Nanobody variants against an ASCH domain-containing protein

The target is an ASCH domain-containing protein from the Parcubacteria group: MNTHTLHLNSSPFNKILDGLKTIESRLNDEKRRGFSVGDQLIFINRENGAEIQSTIIALHHFPSFTNLFFNLPNEKFGGESFEVLLQEINQFYSSEDEKCWGVVGIEFKINSHSI

The starting nanobody, numbered sequentially along its chain: EVQLVESGGGLVQPGGSLRLSCAASGRISSTYNMAWFRQAPGQEREFVAGINRIGDKLLYADSVRGRFTNSRDNSKNTLYLQMNSLRAEDTAVYYCAAIAPDVNIRERTTGGKTYWGQGTLVTVSS

Backbone model:
């Protein structure tokens, strides 16, 4: 069992906290290829340092972000429309990167913490 | 076996409209993404429009966006392509395809299971 960290802006972070977002989408680059189901995944809010601890419950592999968002339910990504999801992700990743690495939908469940 | 039968092609003037249909056999609406491709003489098949398994997400090639509308009727197991504002460059044989979710919807290749119809000719000419 390994532990991984991902940084998020406040908006997607809060959607995770509220239970609205249960899949995070990324290039299936070398870091993500080290992820396994059952691993711990800690989300860190870039703006205030808050953390959410979660467990990876599924890894959904696709050849492109288009295929990922085409085949997985919108509500698992925080409720944005398919068109908005694509527009946002295409600002950060090129089609060459997608062809090189593929993409992964990282499905997770928030952990309950003991204090 | 999956079978796809296109219909609705024909001759139309520039600026005109046509509606293509693709009747599918078997249960493909919950298993496959559906797409339209087209092939002009001497060209490779190119992606035109896609619709996901549920039918709530749509993709279009840039050359047709705003003019073509892809839709499906689950009760009839039928895919439709409404083509408006047709241009001479839209002249092609149009193919319906059923494409597995892990195959790139925009590519004409078969990385998993892809089924093709026989095509329907659309000619846009004055």
């Amino acid at each position: 069992m390994n532990t991984h960290t991902l940084h998020l802006n406040s908006s997607p972070f809060n959607k995770i906290l509220d239970g609205l977002k249960t899949i995070e989408s990324r290039l299936n680059d070398e870091k993500r290829r080290g992820f396994s189901v059952g691993d711990q995944l800690i989300f860190i809010n870039r703006e205030n340092g808050a953390e959410i601890q979660s467990t990876i419950i599924a890894l959904h592999h696709f050849p492109s972000f288009t295929n990922l968002f085409f085949n997985l339910p919108n509500e698992k990504f925080g409720g944005e429309s398919f068109e908005v999801l694509l527009q946002e992700i295409n600002q950060f990743y090129s089609s060459e990167d997608e062809k090189c690495w593929g993409v992964v939908g990282i499905e997770f469940k928030i952990n309950s913490h003991s204090i | 076996e999956v079978q796809l039968v296109e219909s609705g092609g024909g001759l139309v003037q520039p600026g005109g409209s046509l509606r293509l249909s693709c009747a599918a056999s078997g249960r493909i609406s919950s298993t496959y993404n559906m797409a339209w491709f087209r092939q002009a003489p001497g060209q490779e098949r190119e992606f035109v429009a896609g619709i996901n398994r549920i039918g709530d997400k749509l993709l279009y090639a840039d050359s047709v966006r705003g003019r073509f509308t892809n839709s499906r009727d689950n009760s009839k197991n039928t895919l439709y392509l409404q083509m408006n504002s047709l241009r001479a460059e839209d002249t092609a044989v149009y193919y319906c395809a059923a494409i597995a979710p892990d195959v790139n919807i925009r590519e004409r290749t078969t990385g998993g299971k892809t089924y093709w119809g026989q095509g329907t000719l659309v000619t846009v000419s004055s």

All structures and changes in binding described here come from computation, not measurement.

The first variant pairs Leu58Thr in CDR2 with Arg106Tyr in CDR3. Leu58 only grazes the target's Phe70 and Phe82, and Arg106 its Thr66. The pair is predicted to bind better and becomes the incumbent. Thr58 stays peripheral, while Tyr106 packs against Thr66, so the aromatic ring is the likelier contributor.

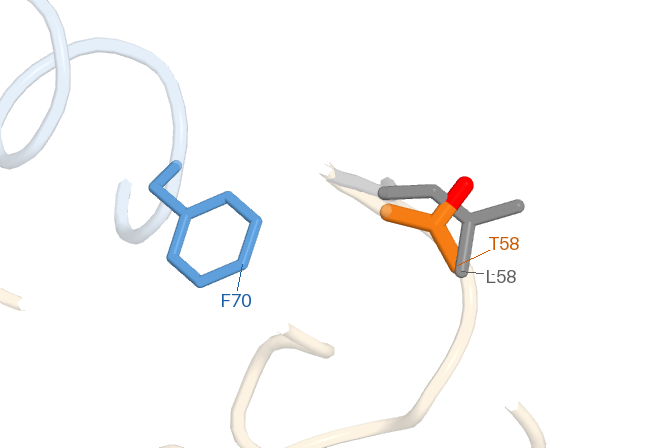
Leu58Thr near target Phe70, with the old side chain gray, the new one orange and target residues blue. The close-ups each come from a single predicted structure, whose polar contacts are dashed; some don't hold up in repeat predictions, and the text doesn't count them.

Val103Ser and Asn104Arg come next, both in CDR3. Val103 hydrogen-bonds through its backbone to target Asn67, and Asn104 brushes the target's Pro63, Ser64 and Asn67. The predicted effect is negative. Ser103 keeps the backbone bond and Arg104 rests on Pro63, so the contacts do not explain the decline.

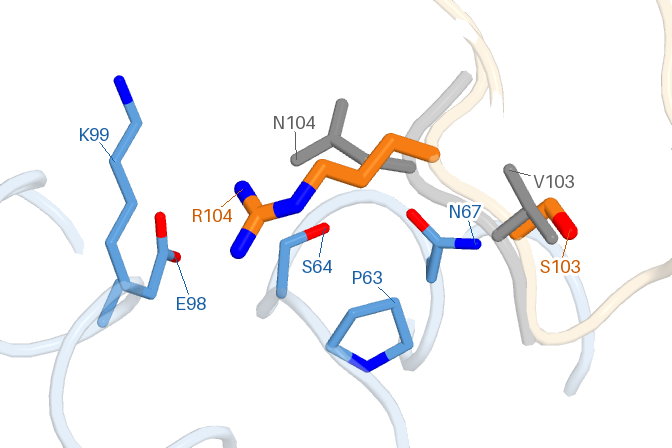
Asn104Arg and Val103Ser with target Pro63, Ser64 and Asn67.

Ser30Gly in CDR1 joins Tyr106Arg and Glu107Ile in CDR3. Of the old residues, only Tyr106 has a steady contact, with target Thr66. The modelled interaction gets weaker. Gly30 and Ile107 find no partner, and the restored arginine hardly reaches Thr66, again suggesting that tyrosine's packing is useful.

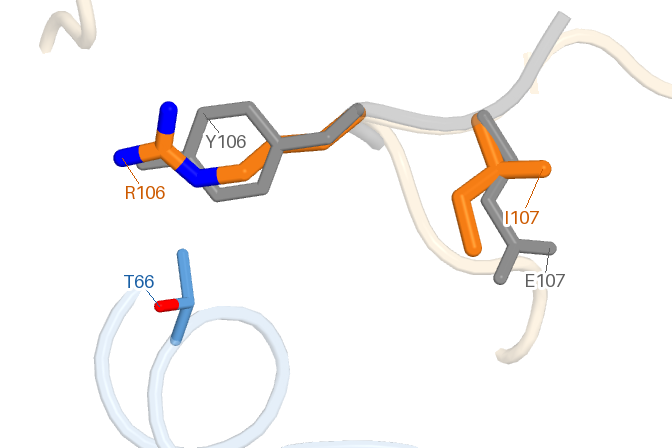
Tyr106Arg and Glu107Ile with target Thr66.

Another CDR3 variant combines Pro101Gln and Val103Ser, where both old residues make backbone hydrogen bonds to target Asn67. It is predicted to bind worse. Ser103 keeps its bond, but Gln101 bonds to and packs against target Asn71 instead. Losing the Asn67 link at 101 may be the cost.

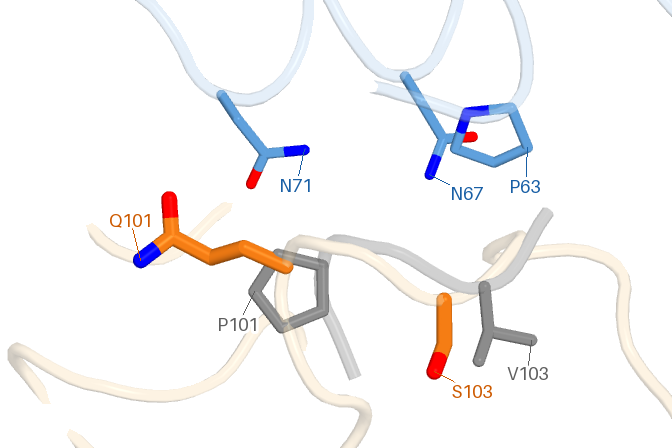
Pro101Gln and Val103Ser with target Pro63, Asn67 and Asn71.

Arg53Trp in CDR2 is tried with Asn104Ser. Arg53 hydrogen-bonds to both the backbone and side chain of target Asn71, whereas Asn104 has only its glancing contacts. These swaps are predicted to diminish binding. Trp53 merely skims Asn71 and Ser104 stays marginal, so the likely problem is hydrogen bonds lost with nothing to replace them.

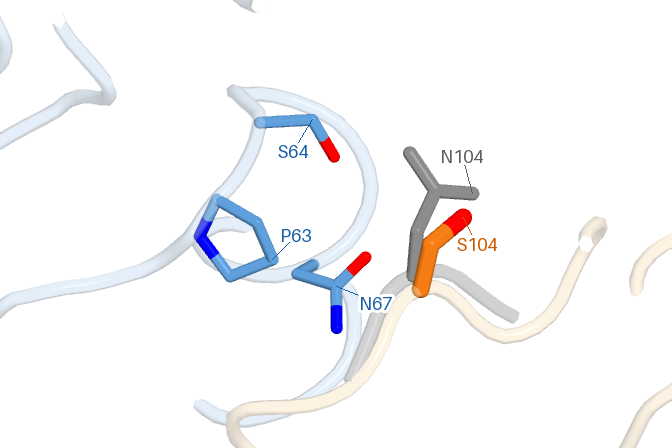
Asn104Ser with target Pro63, Ser64 and Asn67.

Thr58Ser and Ile105Leu follow. Thr58 lies at the fringe of the target's Phe70 and Phe82, while CDR3's Ile105 packs against Phe70 and makes a backbone bond to target Asn67. Predicted binding is about the same, and the incumbent stays. Ser58 remains peripheral. Leu105 loses the bond but still covers Phe70, which suggests that hydrophobic contact is the main job here.

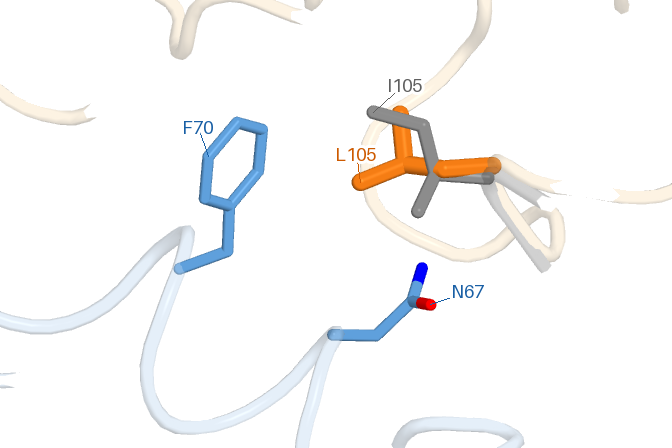
Ile105Leu with target Asn67 and Phe70.

The next swaps are Asn52Ser in CDR2 and Asp102Asn in CDR3. Asn52 lies against target Phe70 and hydrogen-bonds to its backbone, and Asp102 lightly touches the target's Pro63 and Asn67. The modelled interaction gets much weaker. Ser52 still packs but makes no bond, probably being too short. Asn102 remains marginal, although its lost charge could also matter.

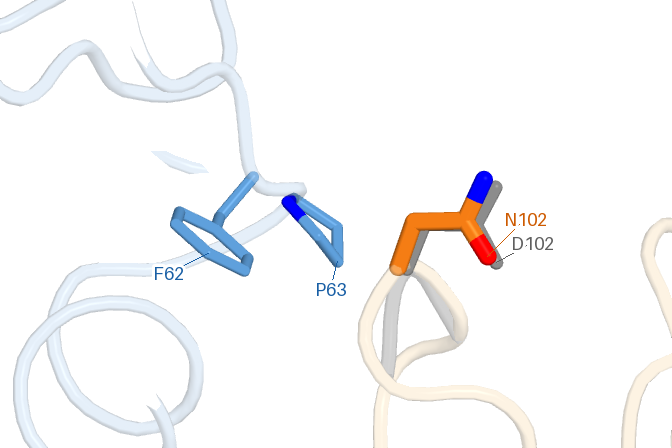
Asp102Asn with target Phe62 and Pro63.

Arg53Trp and Asn104Ser return, now with Thr110Ser in CDR3. Arg53 bonds to target Asn71, Asn104 skirts the site and Thr110 has no steady partner. The predicted effect is negative. Neither Trp53 nor Ser110 holds a contact, and Ser104 only grazes target Asn67, again pointing to the missing Asn71 bonds.

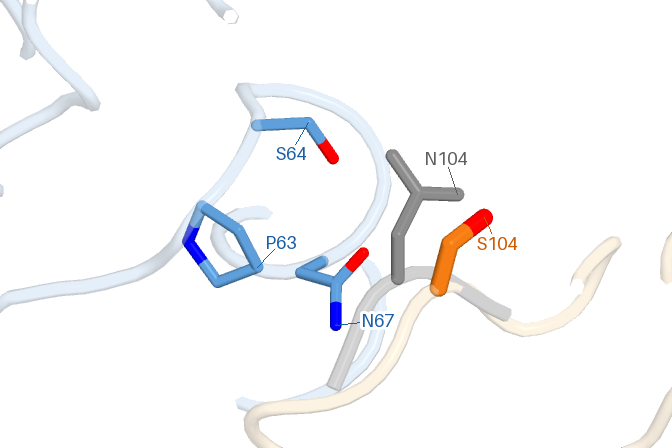
Asn104Ser beside target Pro63, Ser64 and Asn67.

Gly50Val in CDR2 is combined with Pro101Gln and Asn104Arg. Gly50 scarcely reaches target Phe70, Pro101 bonds to target Asn67, and Asn104 sits loosely by target Pro63. This set is predicted to boost binding and becomes the incumbent. Val50 packs against Phe70. Gln101 keeps the Asn67 backbone bond this time, while adding hydrogen bonds and packing with target Asn71. Arg104 rests on Pro63 and bonds to its backbone. Nearby, Ile105 gains packing with the target's Thr66 and Asn67, while Arg53 loses its bond to the Asn71 backbone. Both CDR3 swaps fared poorly alongside Val103Ser, so context seems to matter: valine filling the space beside Phe70 may help seat the loop.

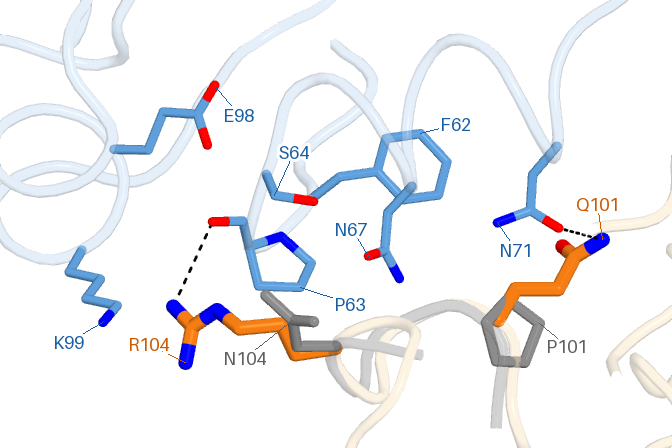
Pro101Gln and Asn104Arg with target Pro63, Asn67 and Asn71.

Thr58Phe, Leu59Ser and Asp102Trp go in together. Thr58 and Asp102 touch the target only lightly, but CDR2's Leu59 packs against its Phe70 and Phe82. The variant is predicted to bind far worse. No reliable binding arrangement emerges, so its contacts are unknown. Serine may leave the aromatic patch uncovered, or the bulky new rings may crowd the interface.

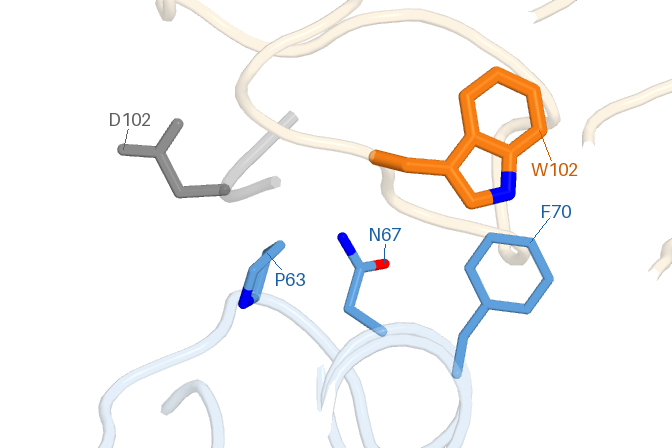
Asp102Trp, overlaid on the earlier design's pose, with target Pro63, Asn67 and Phe70.

Asn52Lys is paired with Ile105Leu. Asn52 holds the backbone of target Phe70, and Ile105 lies across the target's Thr66, Asn67 and Phe70. The predicted effect is strongly negative, and the complex cannot be modelled with confidence. Leucine was tolerated in an earlier background, so suspicion falls on lysine, which is long and charged for a site suited to a compact amide.

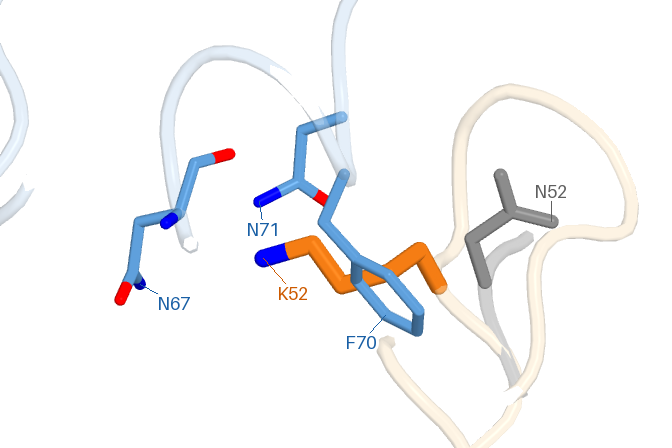
Asn52Lys, overlaid on the earlier design's pose, with target Asn67, Phe70 and Asn71.

Met34Glu in CDR1 and Thr109Pro in CDR3 replace residues with no steady target contact. The modelled interaction gets stronger, making this the incumbent. Neither new residue engages the target, and Gln101 even loses its side-chain bond to target Asn71. The contacts offer no explanation, though proline might stiffen the loop.

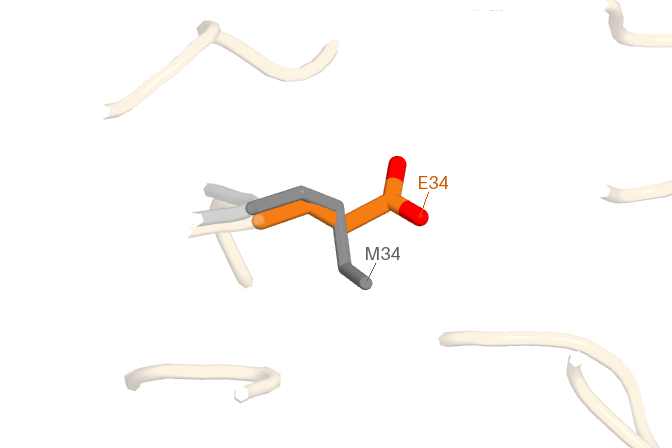
Met34Glu, with no target residue close enough to draw.

Val50Ile and Ile105Arg alter residues that both pack against target Phe70, with Ile105 also engaging the target's Thr66 and Asn67. The result is predicted to bind worse. Ile50 keeps its packing, but Arg105 makes no steady contact, and binder Asn33 stops packing against Phe70. Binder Tyr106 picks up Asn67 and Phe70, and Ile54 reaches target Pro73. These gains apparently fail to offset putting a charge in a hydrophobic position.

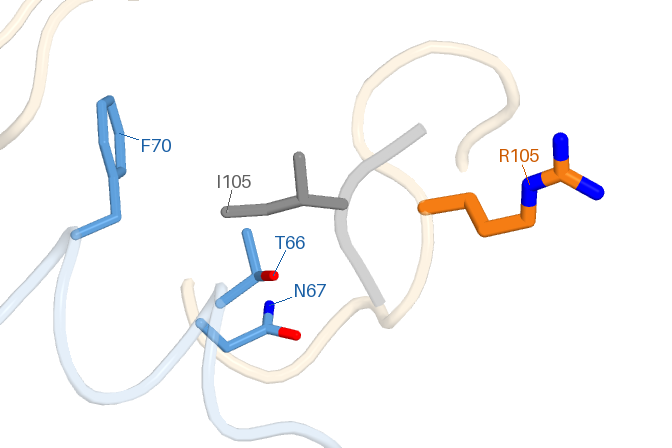
Ile105Arg with target Thr66, Asn67 and Phe70.

Ile51Leu in CDR2 accompanies Val103Ser and Thr114Gly in CDR3. Ile51 grazes target Phe70, Val103 makes its backbone bond to target Asn67, and Thr114 has no steady contact. The combination is predicted to boost binding and takes over as the incumbent. The new residues repeat the old contacts, but binder Ile54 now packs against the target's Leu72 and Pro73, while Asn33 gives up its Phe70 packing. A small shift of CDR2 may be responsible, though no single swap can be credited.

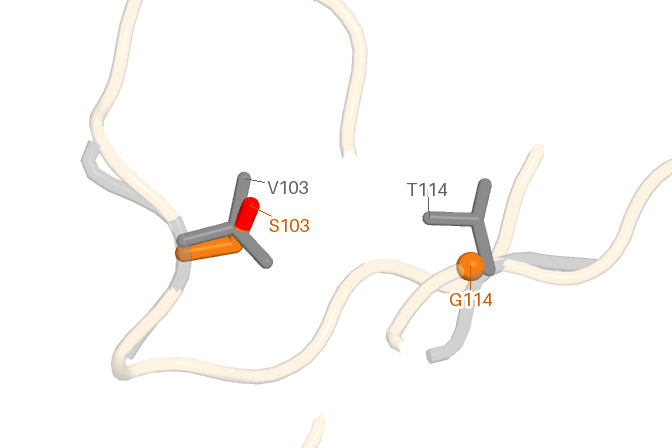
Val103Ser and Thr114Gly, with no target residue close enough to draw.

Asn33Leu, Ile54Glu and Asp102Leu alter each CDR in turn. Asn33 hydrogen-bonds to target Asn71, Ile54 covers the target's Leu72 and Pro73, and Asp102 skims its His61, Phe62, Pro63 and Asn67. Together the swaps are predicted to diminish binding sharply, leaving no dependable model of the complex. Leucine's side chain cannot hydrogen-bond and glutamate suits a nonpolar patch poorly, so either could contribute, as could removing the aspartate.

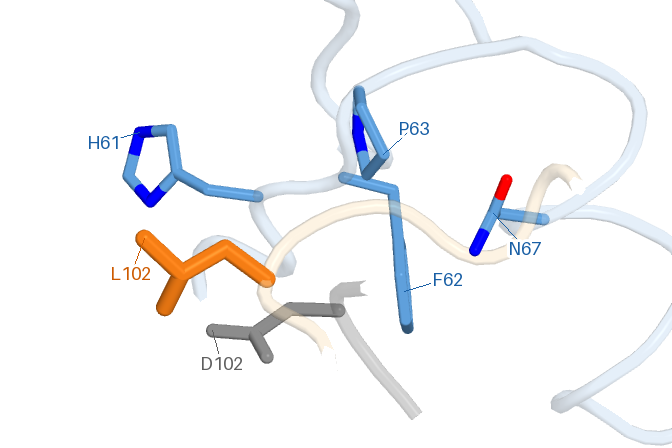
Asp102Leu, overlaid on the earlier design's pose, with target His61, Phe62, Pro63 and Asn67.

The best design overall carries Met34Glu, Gly50Val, Ile51Leu, Leu58Thr, Pro101Gln, Val103Ser, Asn104Arg, Arg106Tyr, Thr109Pro and Thr114Gly. Its interface is confidently modelled, and it is predicted to bind far better than the start: EVQLVESGGGLVQPGGSLRLSCAASGRISSTYNEAWFRQAPGQEREFVAVLNRIGDKTLYADSVRGRFTNSRDNSKNTLYLQMNSLRAEDTAVYYCAAIAQDSRIYERPTGGKGYWGQGTLVTVSS

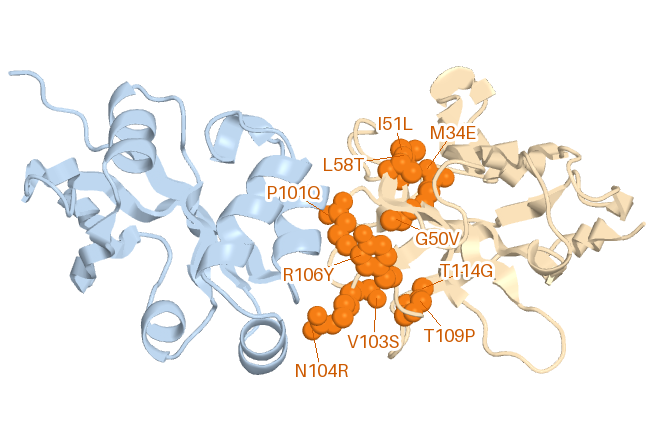
The final complex, with the target pale blue, the binder pale orange and side chains that differ from the start as orange spheres.

The predictions favor a binder that surrounds the target's helical Phe70 with aliphatic side chains, here Val50, Leu59 and Ile105, with Ile54 covering the neighboring Leu72 and Pro73 loop. Hydrogen bonds complete the interface. Binder Asn52 holds the Phe70 backbone and Asn33 holds Asn71, while Lys57, never varied, bonds to target Asn74 and the backbones of Phe69 and Leu72 and packs against Phe70 and Phe82. In CDR3, the backbones of Gln101 and Ser103 engage target Asn67, Gln101 also meets Asn71, and Arg104 rests on Pro63. Tyrosine appears preferable to arginine at 106.

The predictions argue against charged or polar replacements at binder positions 54, 59 and 105, tryptophan at 53, and replacing Asn52. Asp102 also looks worth keeping despite its slight contacts, since every variant without it is predicted to bind far worse. All these swaps came in combinations, so their individual effects remain inferences.